Interviewer: A single histidine sits at the end of a helix in this site, beside a short loop and a second helix. The target is a BON domain-containing protein from Burkholderia.

Target sequence: MRRYQCFHRLVGAAVVMAALGVQMPSAHATSPAGSFHRVKLDPAARAANRRLAKAVSRALGHTPGIDATNVTVRARSGMVVLSGSVPDAAQIDRATAVARQVNGVTDVKNTLTVREAGQ

Starting nanobody, numbered sequentially: QVQLVESGGGLVQAGGSLRLSCAASGSTSSILLMGWYRQAPGKQRDFLAVILSLGDTNYADSVKGRFTISRDNAKNTAYLQMNSLKVEDTAVYYCAAVLRGDPGTLYWGQGTQVTVSS

Backbone model:
Amino acid sequence: MRRYQCFHRLVGAAVVMAALGVQMPSAHATSPAGSFHRVKLDPAARAANRRLAKAVSRALGHTPGIDATNVTVRARSGMVVLSGSVPDAAQIDRATAVARQVNGVTDVKNTLTVREAGQ
Amino acid sequence: QVQLVESGGGLVQAGGSLRLSCAASGSTSSILLMGWYRQAPGKQRDFLAVILSLGDTNYADSVKGRFTISRDNAKNTAYLQMNSLKVEDTAVYYCAAVLRGDPGTLYWGQGTQVTVSS
């Protein structure tokens, strides 16, 4: 898999004709020193991230034995973060395993906690 | 892009056993999970058991201890072993699958009838 789009966003700080450049637009949204605009993903990348997060959420919702009502899924460029809580620790592992198998997921960061009552 | 075909249903006496099979064909390397559901006349379709492609299983409380789901990945087939059958287990039994590439879609088989007589 190649990462072509990243490199063409280039940059020549020296010549800021970058009137085209996003990071120097500077005139309108004067970027503070050294701060490139927070990486504004282009619309296609944002849409792809939303589709992946939705796909993972749907996979969790279609998996009996995962209570996903308090689970939040975020995705960026293939990395998925699972946040929130589930009723027991087995569901943490199950949710991670399901998420890893959805097409487009390259890594899963699991920050889920157990909301098991007492004990 | 997968087809699911259930088999093994039929008439059985209460206390008896049946084994259902669900053979998957098509894009089977993309199956994330397979599960079994049932629907009695006039009722909603109920979850029974699920098996993930890596082997993790889960069951509805109503069938724990009596039903066992298993899989043969080489044959792309899931099985439901049903023991100690009761008249209230009478229903159409459906296999379902979720694919990795479109996990928002549940694929369903045509169903197989199980009738438990007293």

How do they meet?

Designer: These structures and binding changes all come from computation, with nothing measured. Binder CDR3 reaches that histidine, target H62, and the neighbouring A55 and A59. CDR1 and CDR2 cover the target's T63–G65 loop and the helix bearing R94, V98 and Q101.

Interviewer: Do the binder substitutions L33Y and L52E hurt binding?

Designer: Yes, badly, the prediction says, and no reliable pose emerges. L33 rested on target T63, and L52 on target V98. A charge against valine is plausibly costly, though the bulkier tyrosine could also contribute.

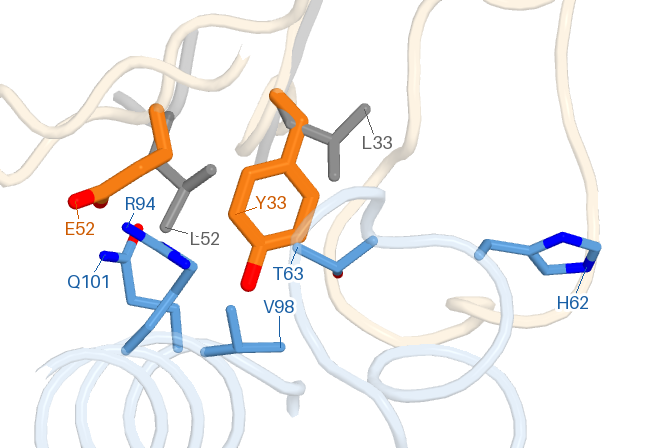
L33Y and L52E near target T63 and V98, with old side chains gray, new ones orange and target residues blue. In every panel, a dashed line is a polar contact in that particular model; the text counts only contacts that most of the models share.

Interviewer: What's the likely effect of L32D with V50A?

Designer: Likely a large loss, with no convincing placement. L32 lay against target V98 and Q101, and V50 against target P64. Both substitutions remove nonpolar surface those contacts probably need.

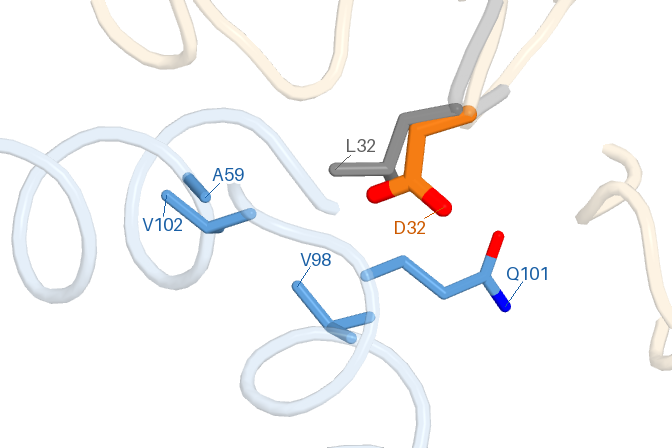
L32D near target V98, Q101 and V102.

Interviewer: How does binding shift, if at all, with L33V and S53T?

Designer: Predicted binding shifts far downward, and the pose becomes uncertain. Valine may fall short of target T63, while threonine's methyl could disturb S53's hydrogen bond to target Q101.

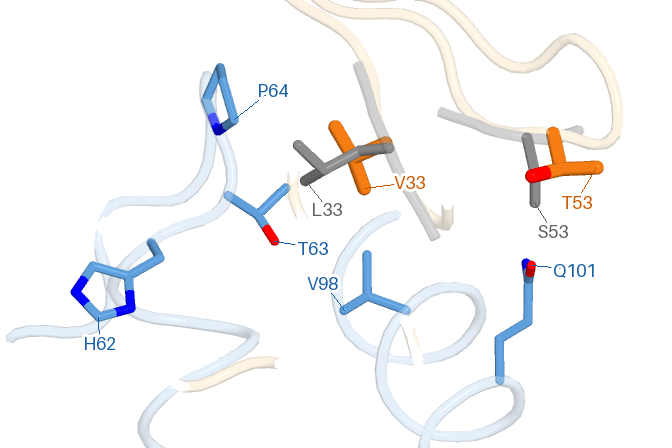
L33V and S53T near target T63 and Q101.

Interviewer: Up, down or flat for G101D with L106T?

Designer: Flat, as modelled. Before and after, these CDR3 positions only graze target N103 and H62, respectively. Binder R100 gains contacts with target Q101 and N103 to no clear benefit, so the starting sequence remains the working design.

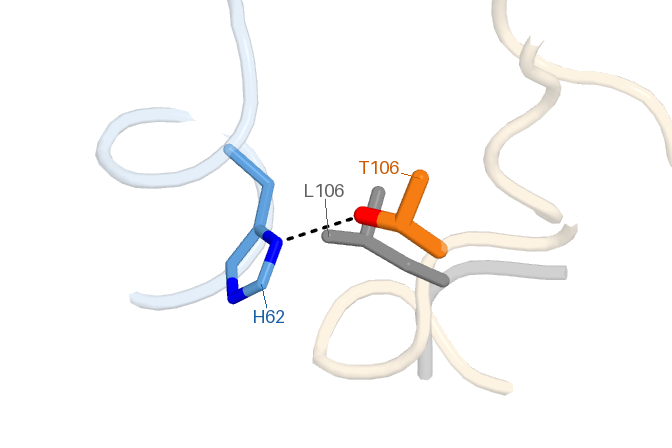
L106T beside target H62.

Interviewer: Is the V50L, T57L, P103K mutant a downgrade?

Designer: No, a predicted upgrade, and it becomes the working design. The pose moves: the longer L50 reaches target T63 and R94 instead of P64. Position 57 loses its faint touch on target R94, and K103 merely brushes target H62, giving up proline's packing on A55 and A59.

Binder L32 gains target V102, L33 gains target V98, and Y37 hydrogen-bonds to the backbone of target P64. Losses include binder D56's salt bridge to R94 and F47's contact with P64. Better nonpolar packing may explain the gain, but no substitution is isolated.

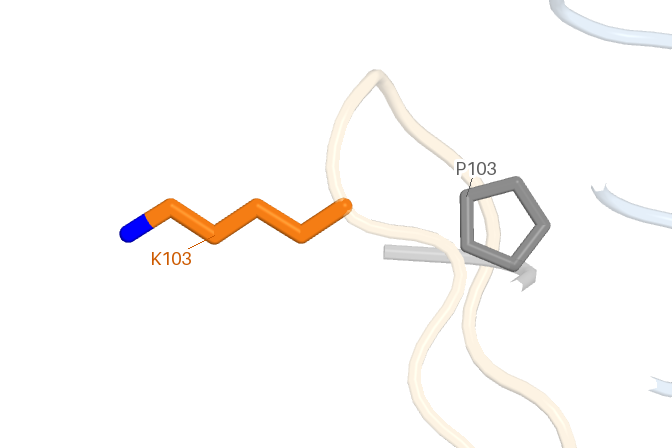
P103K with the old binder laid onto the new pose, and no target residue close enough to draw.

Interviewer: Do L32S and N58D hurt binding?

Designer: Yes, severely in the model, leaving no dependable pose. L32 covered target Q101 and V102, which serine is probably too small to do. N58 packed against and hydrogen-bonded to target R94. Aspartate might suit an arginine, yet the pair still suffers.

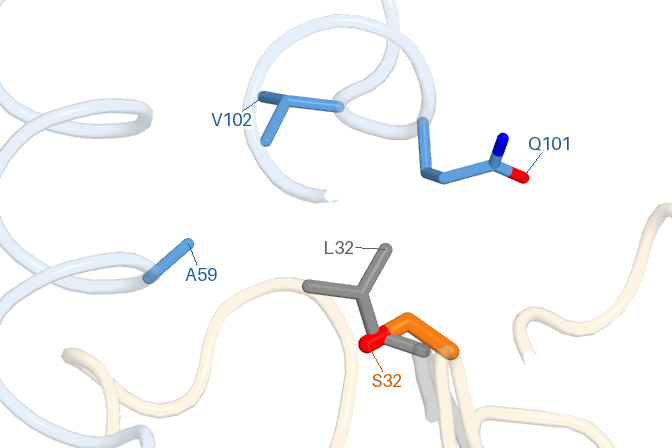
L32S near target Q101 and V102.

Interviewer: What would you expect from D56E with N58Y?

Designer: Likely a steep loss, without a settled pose. D56 hydrogen-bonded to target Q101, and N58 to target R94. Longer side chains may overshoot those partners.

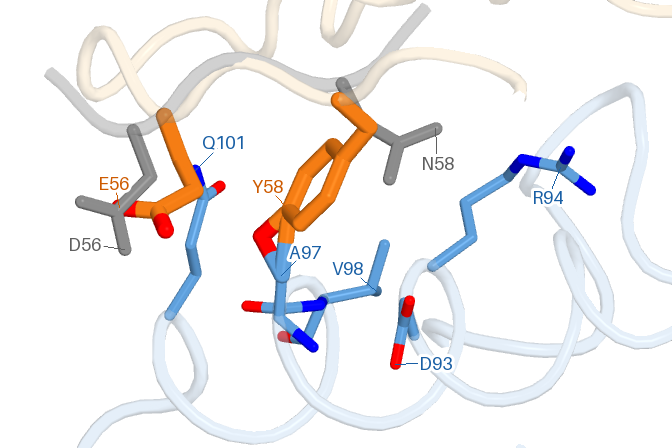
D56E and N58Y near target R94 and Q101.

Interviewer: Which way does binding shift with L33M and L54T?

Designer: Sharply downward in the prediction, with placement unresolved. L33 bridged target T63 and V98, while L54 met target Q101 through packing and a backbone hydrogen bond. Flexible methionine or shorter threonine may fit less snugly.

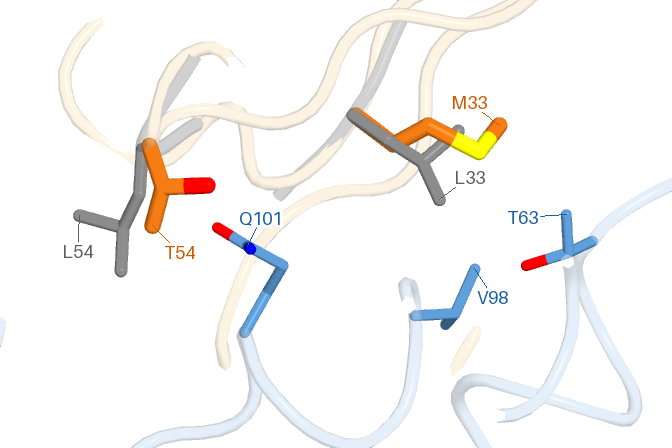
L33M and L54T near target T63, V98 and Q101.

Interviewer: Up, down or flat for L33W with L52E?

Designer: Far down, as computed, and no pose is trustworthy. Tryptophan may crowd target T63 and V98. Glutamate again puts charge where L52 packed, here across target A97, V98 and Q101.

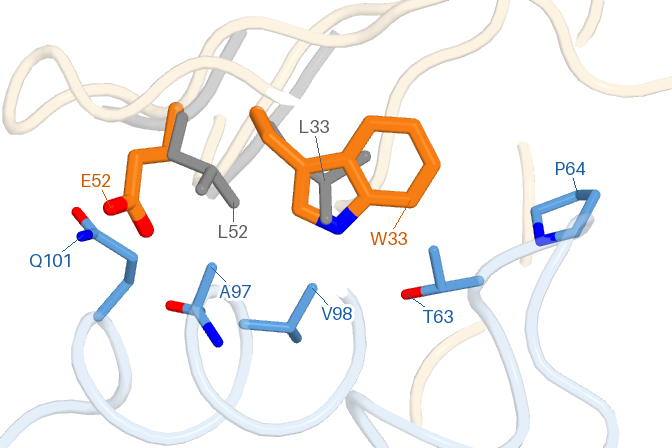
L33W and L52E near target T63, A97 and V98.

Interviewer: Should S53Q, L54E and Y59F together count as a downgrade?

Designer: Yes, a major predicted downgrade, with no clear pose. S53 and Y59 only skimmed target Q101 and R94, respectively. L54 packed on Q101, making its replacement my main suspect, though an unproven one.

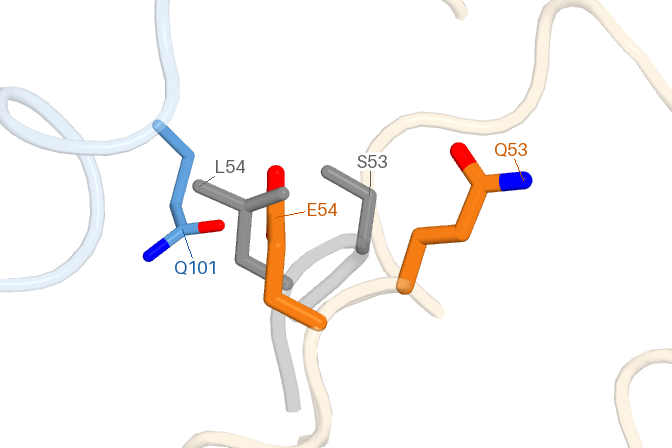
S53Q and L54E beside target Q101.

Interviewer: Do T105V and L106K hurt?

Designer: Yes, modelled binding collapses, along with confidence in the pose. T105 hardly met target H62, but L106 leaned on target P64. Lysine may be a poor partner for that nonpolar ring.

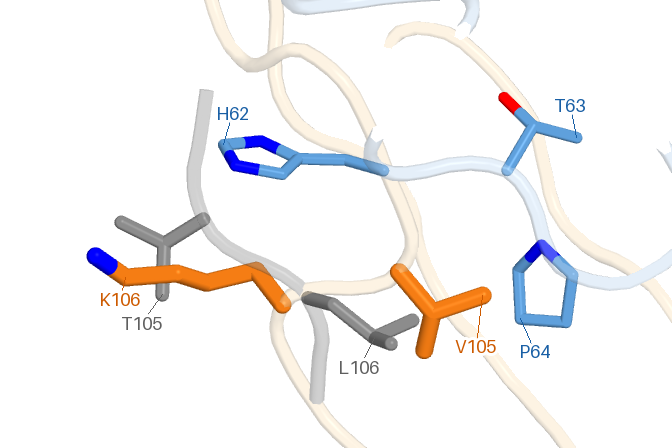
T105V and L106K near target H62 and P64.

Interviewer: What's the likely effect of S53R with G101S?

Designer: Likely a gain, and both enter the working design. Position 53 goes from grazing target Q101 to hydrogen-bonding with it through the binder backbone, so arginine's charge isn't evidently responsible. Binder position 101 has no lasting contact either way, and the binder's own V98 loses target H62. The contacts explain this only partly.

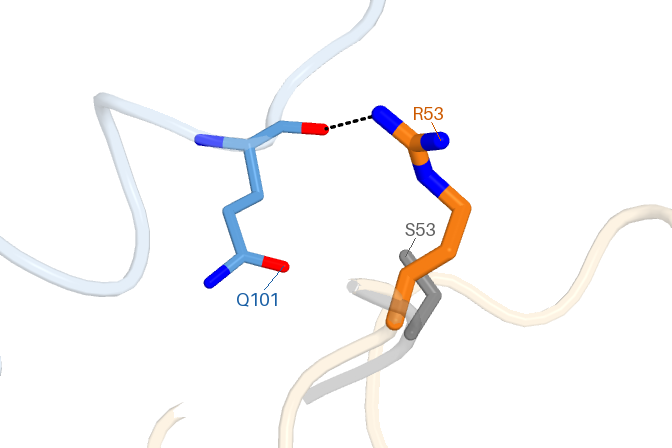
S53R beside target Q101.

Interviewer: How does binding shift with Y59D and G104Y?

Designer: The prediction shifts steeply downward, without a credible pose. Y59 scarcely reached target R94, whereas G104's backbone hydrogen-bonded to target H62. An aromatic ring may not fit so near that helix.

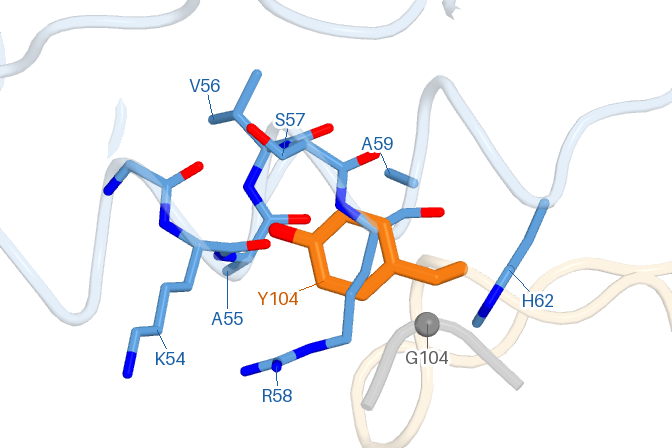
G104Y near target A55, R58, A59 and H62.

Interviewer: Up, down or flat for L52H with G104H?

Designer: Well down in the model, with the pose in doubt. One polar ring replaces the leucine on target A97, V98 and Q101, and another may crowd the backbone bond to target H62. Either could be responsible.

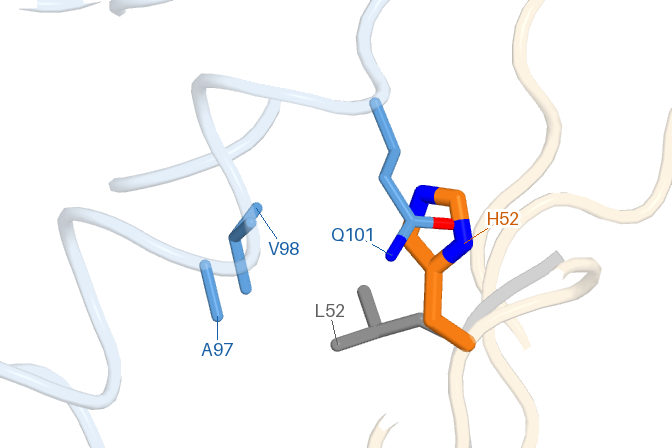
L52H near target A97, V98 and Q101.

Interviewer: Is K103P with G104S a downgrade?

Designer: No, a computed upgrade, and both join the working design. The restored proline packs on target A55 and A59, and both positions keep their backbone hydrogen bonds to target H62. Proline's compact ring plausibly suits those alanines, and serine seems small enough to fit.

The pose shifts again. Binder F47 and L50 settle on target P64, and binder V98 regains H62. L33 leaves target V98, and Y37 loses its hydrogen bond.

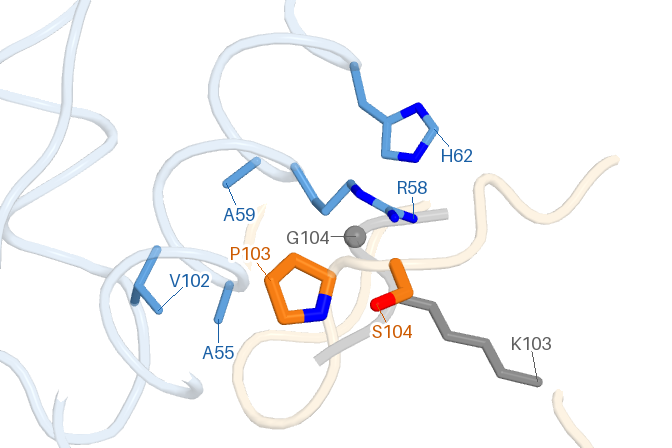
K103P and G104S near target A55, A59 and H62.

Interviewer: Do L32I, L52K and T105I hurt binding?

Designer: Yes, heavily by prediction, and no firm pose remains. L32 lay on target Q101, and T105 only brushed target H62. Lysine brings charge to L52's patch on target A97 and V98, a plausible cause that isn't isolated.

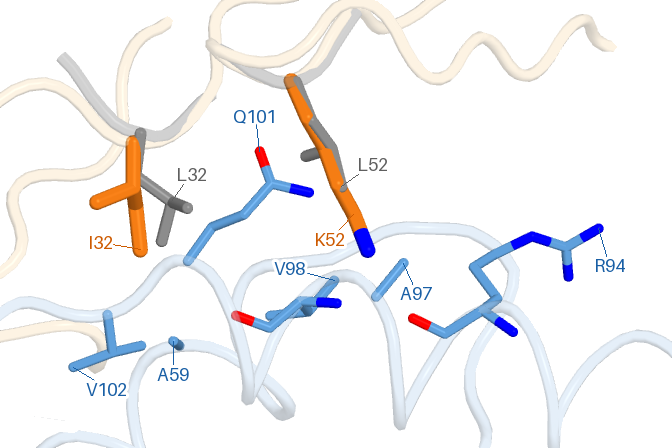
L32I and L52K near target A97, V98 and Q101.

Interviewer: What's the likely effect of L32F, L54N and N58R?

Designer: Likely a large loss, with no assured placement. Both leucines packed on target Q101, and their replacements change shape or polarity. Arginine takes N58's place against target R94, where like charges could repel.

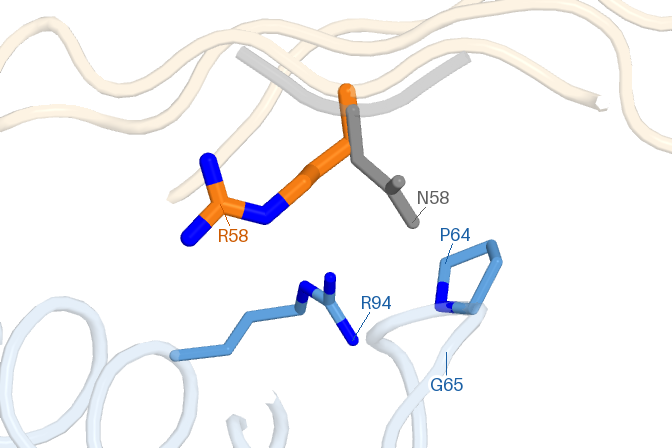
N58R near target P64, G65 and R94.

Interviewer: How does binding shift with L50G and L106D?

Designer: Far downward, as predicted. Glycine loses L50's contact with target P64, while D106 trades packing on target H62 for a hydrogen bond. Binder S104 picks up target R58, but R100 stops packing on target Q101. The new contacts apparently cannot repay the lost packing.

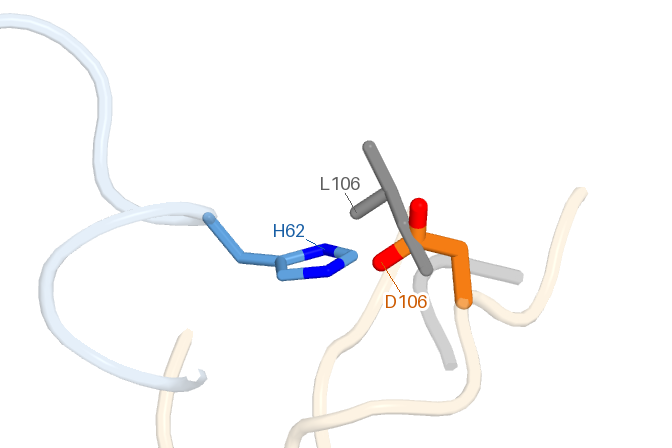
L106D beside target H62.

Interviewer: Which design comes out best overall?

Designer: The one carrying V50L, S53R, T57L, G101S and G104S, with P103 restored. It is predicted to bind far better than the start, with a confidently modelled interface.

Final sequence: QVQLVESGGGLVQAGGSLRLSCAASGSTSSILLMGWYRQAPGKQRDFLALILRLGDLNYADSVKGRFTISRDNAKNTAYLQMNSLKVEDTAVYYCAAVLRSDPSTLYWGQGTQVTVSS

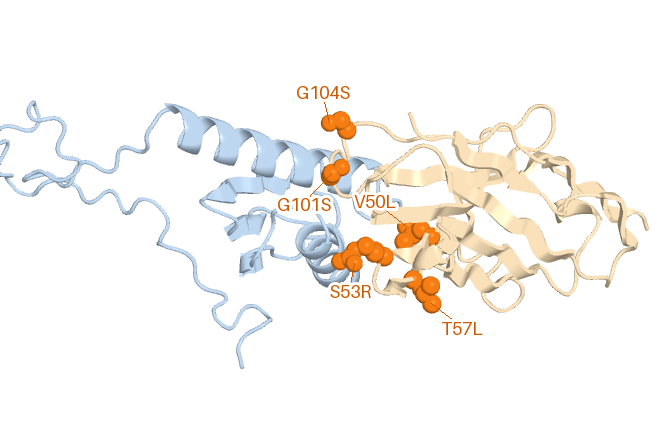
The final complex, with the target pale blue, the binder pale orange and side chains differing from the start as orange spheres.

Interviewer: What does this target want from a binder?

Designer: The predictions favor nonpolar packing with well-placed hydrogen bonds. Binder leucines 32, 52 and 54 surround target Q101, with L52 also covering target A97 and V98. Binder L33 meets target T63, while Y37, F47 and L50 cover P64. Short polar side chains suit binder positions 56 and 58, facing target Q101 and R94.

In CDR3, they favor proline at 103 against the target's alanines, a small residue at 104 bonding through its backbone to H62, and leucine at 106 packing on that histidine. R100 ties down target Q101 through N103.

They disfavor charging or reshaping those leucines, shrinking position 50, and putting large rings at 104. Since substitutions always came in combinations, each individual preference remains an inference.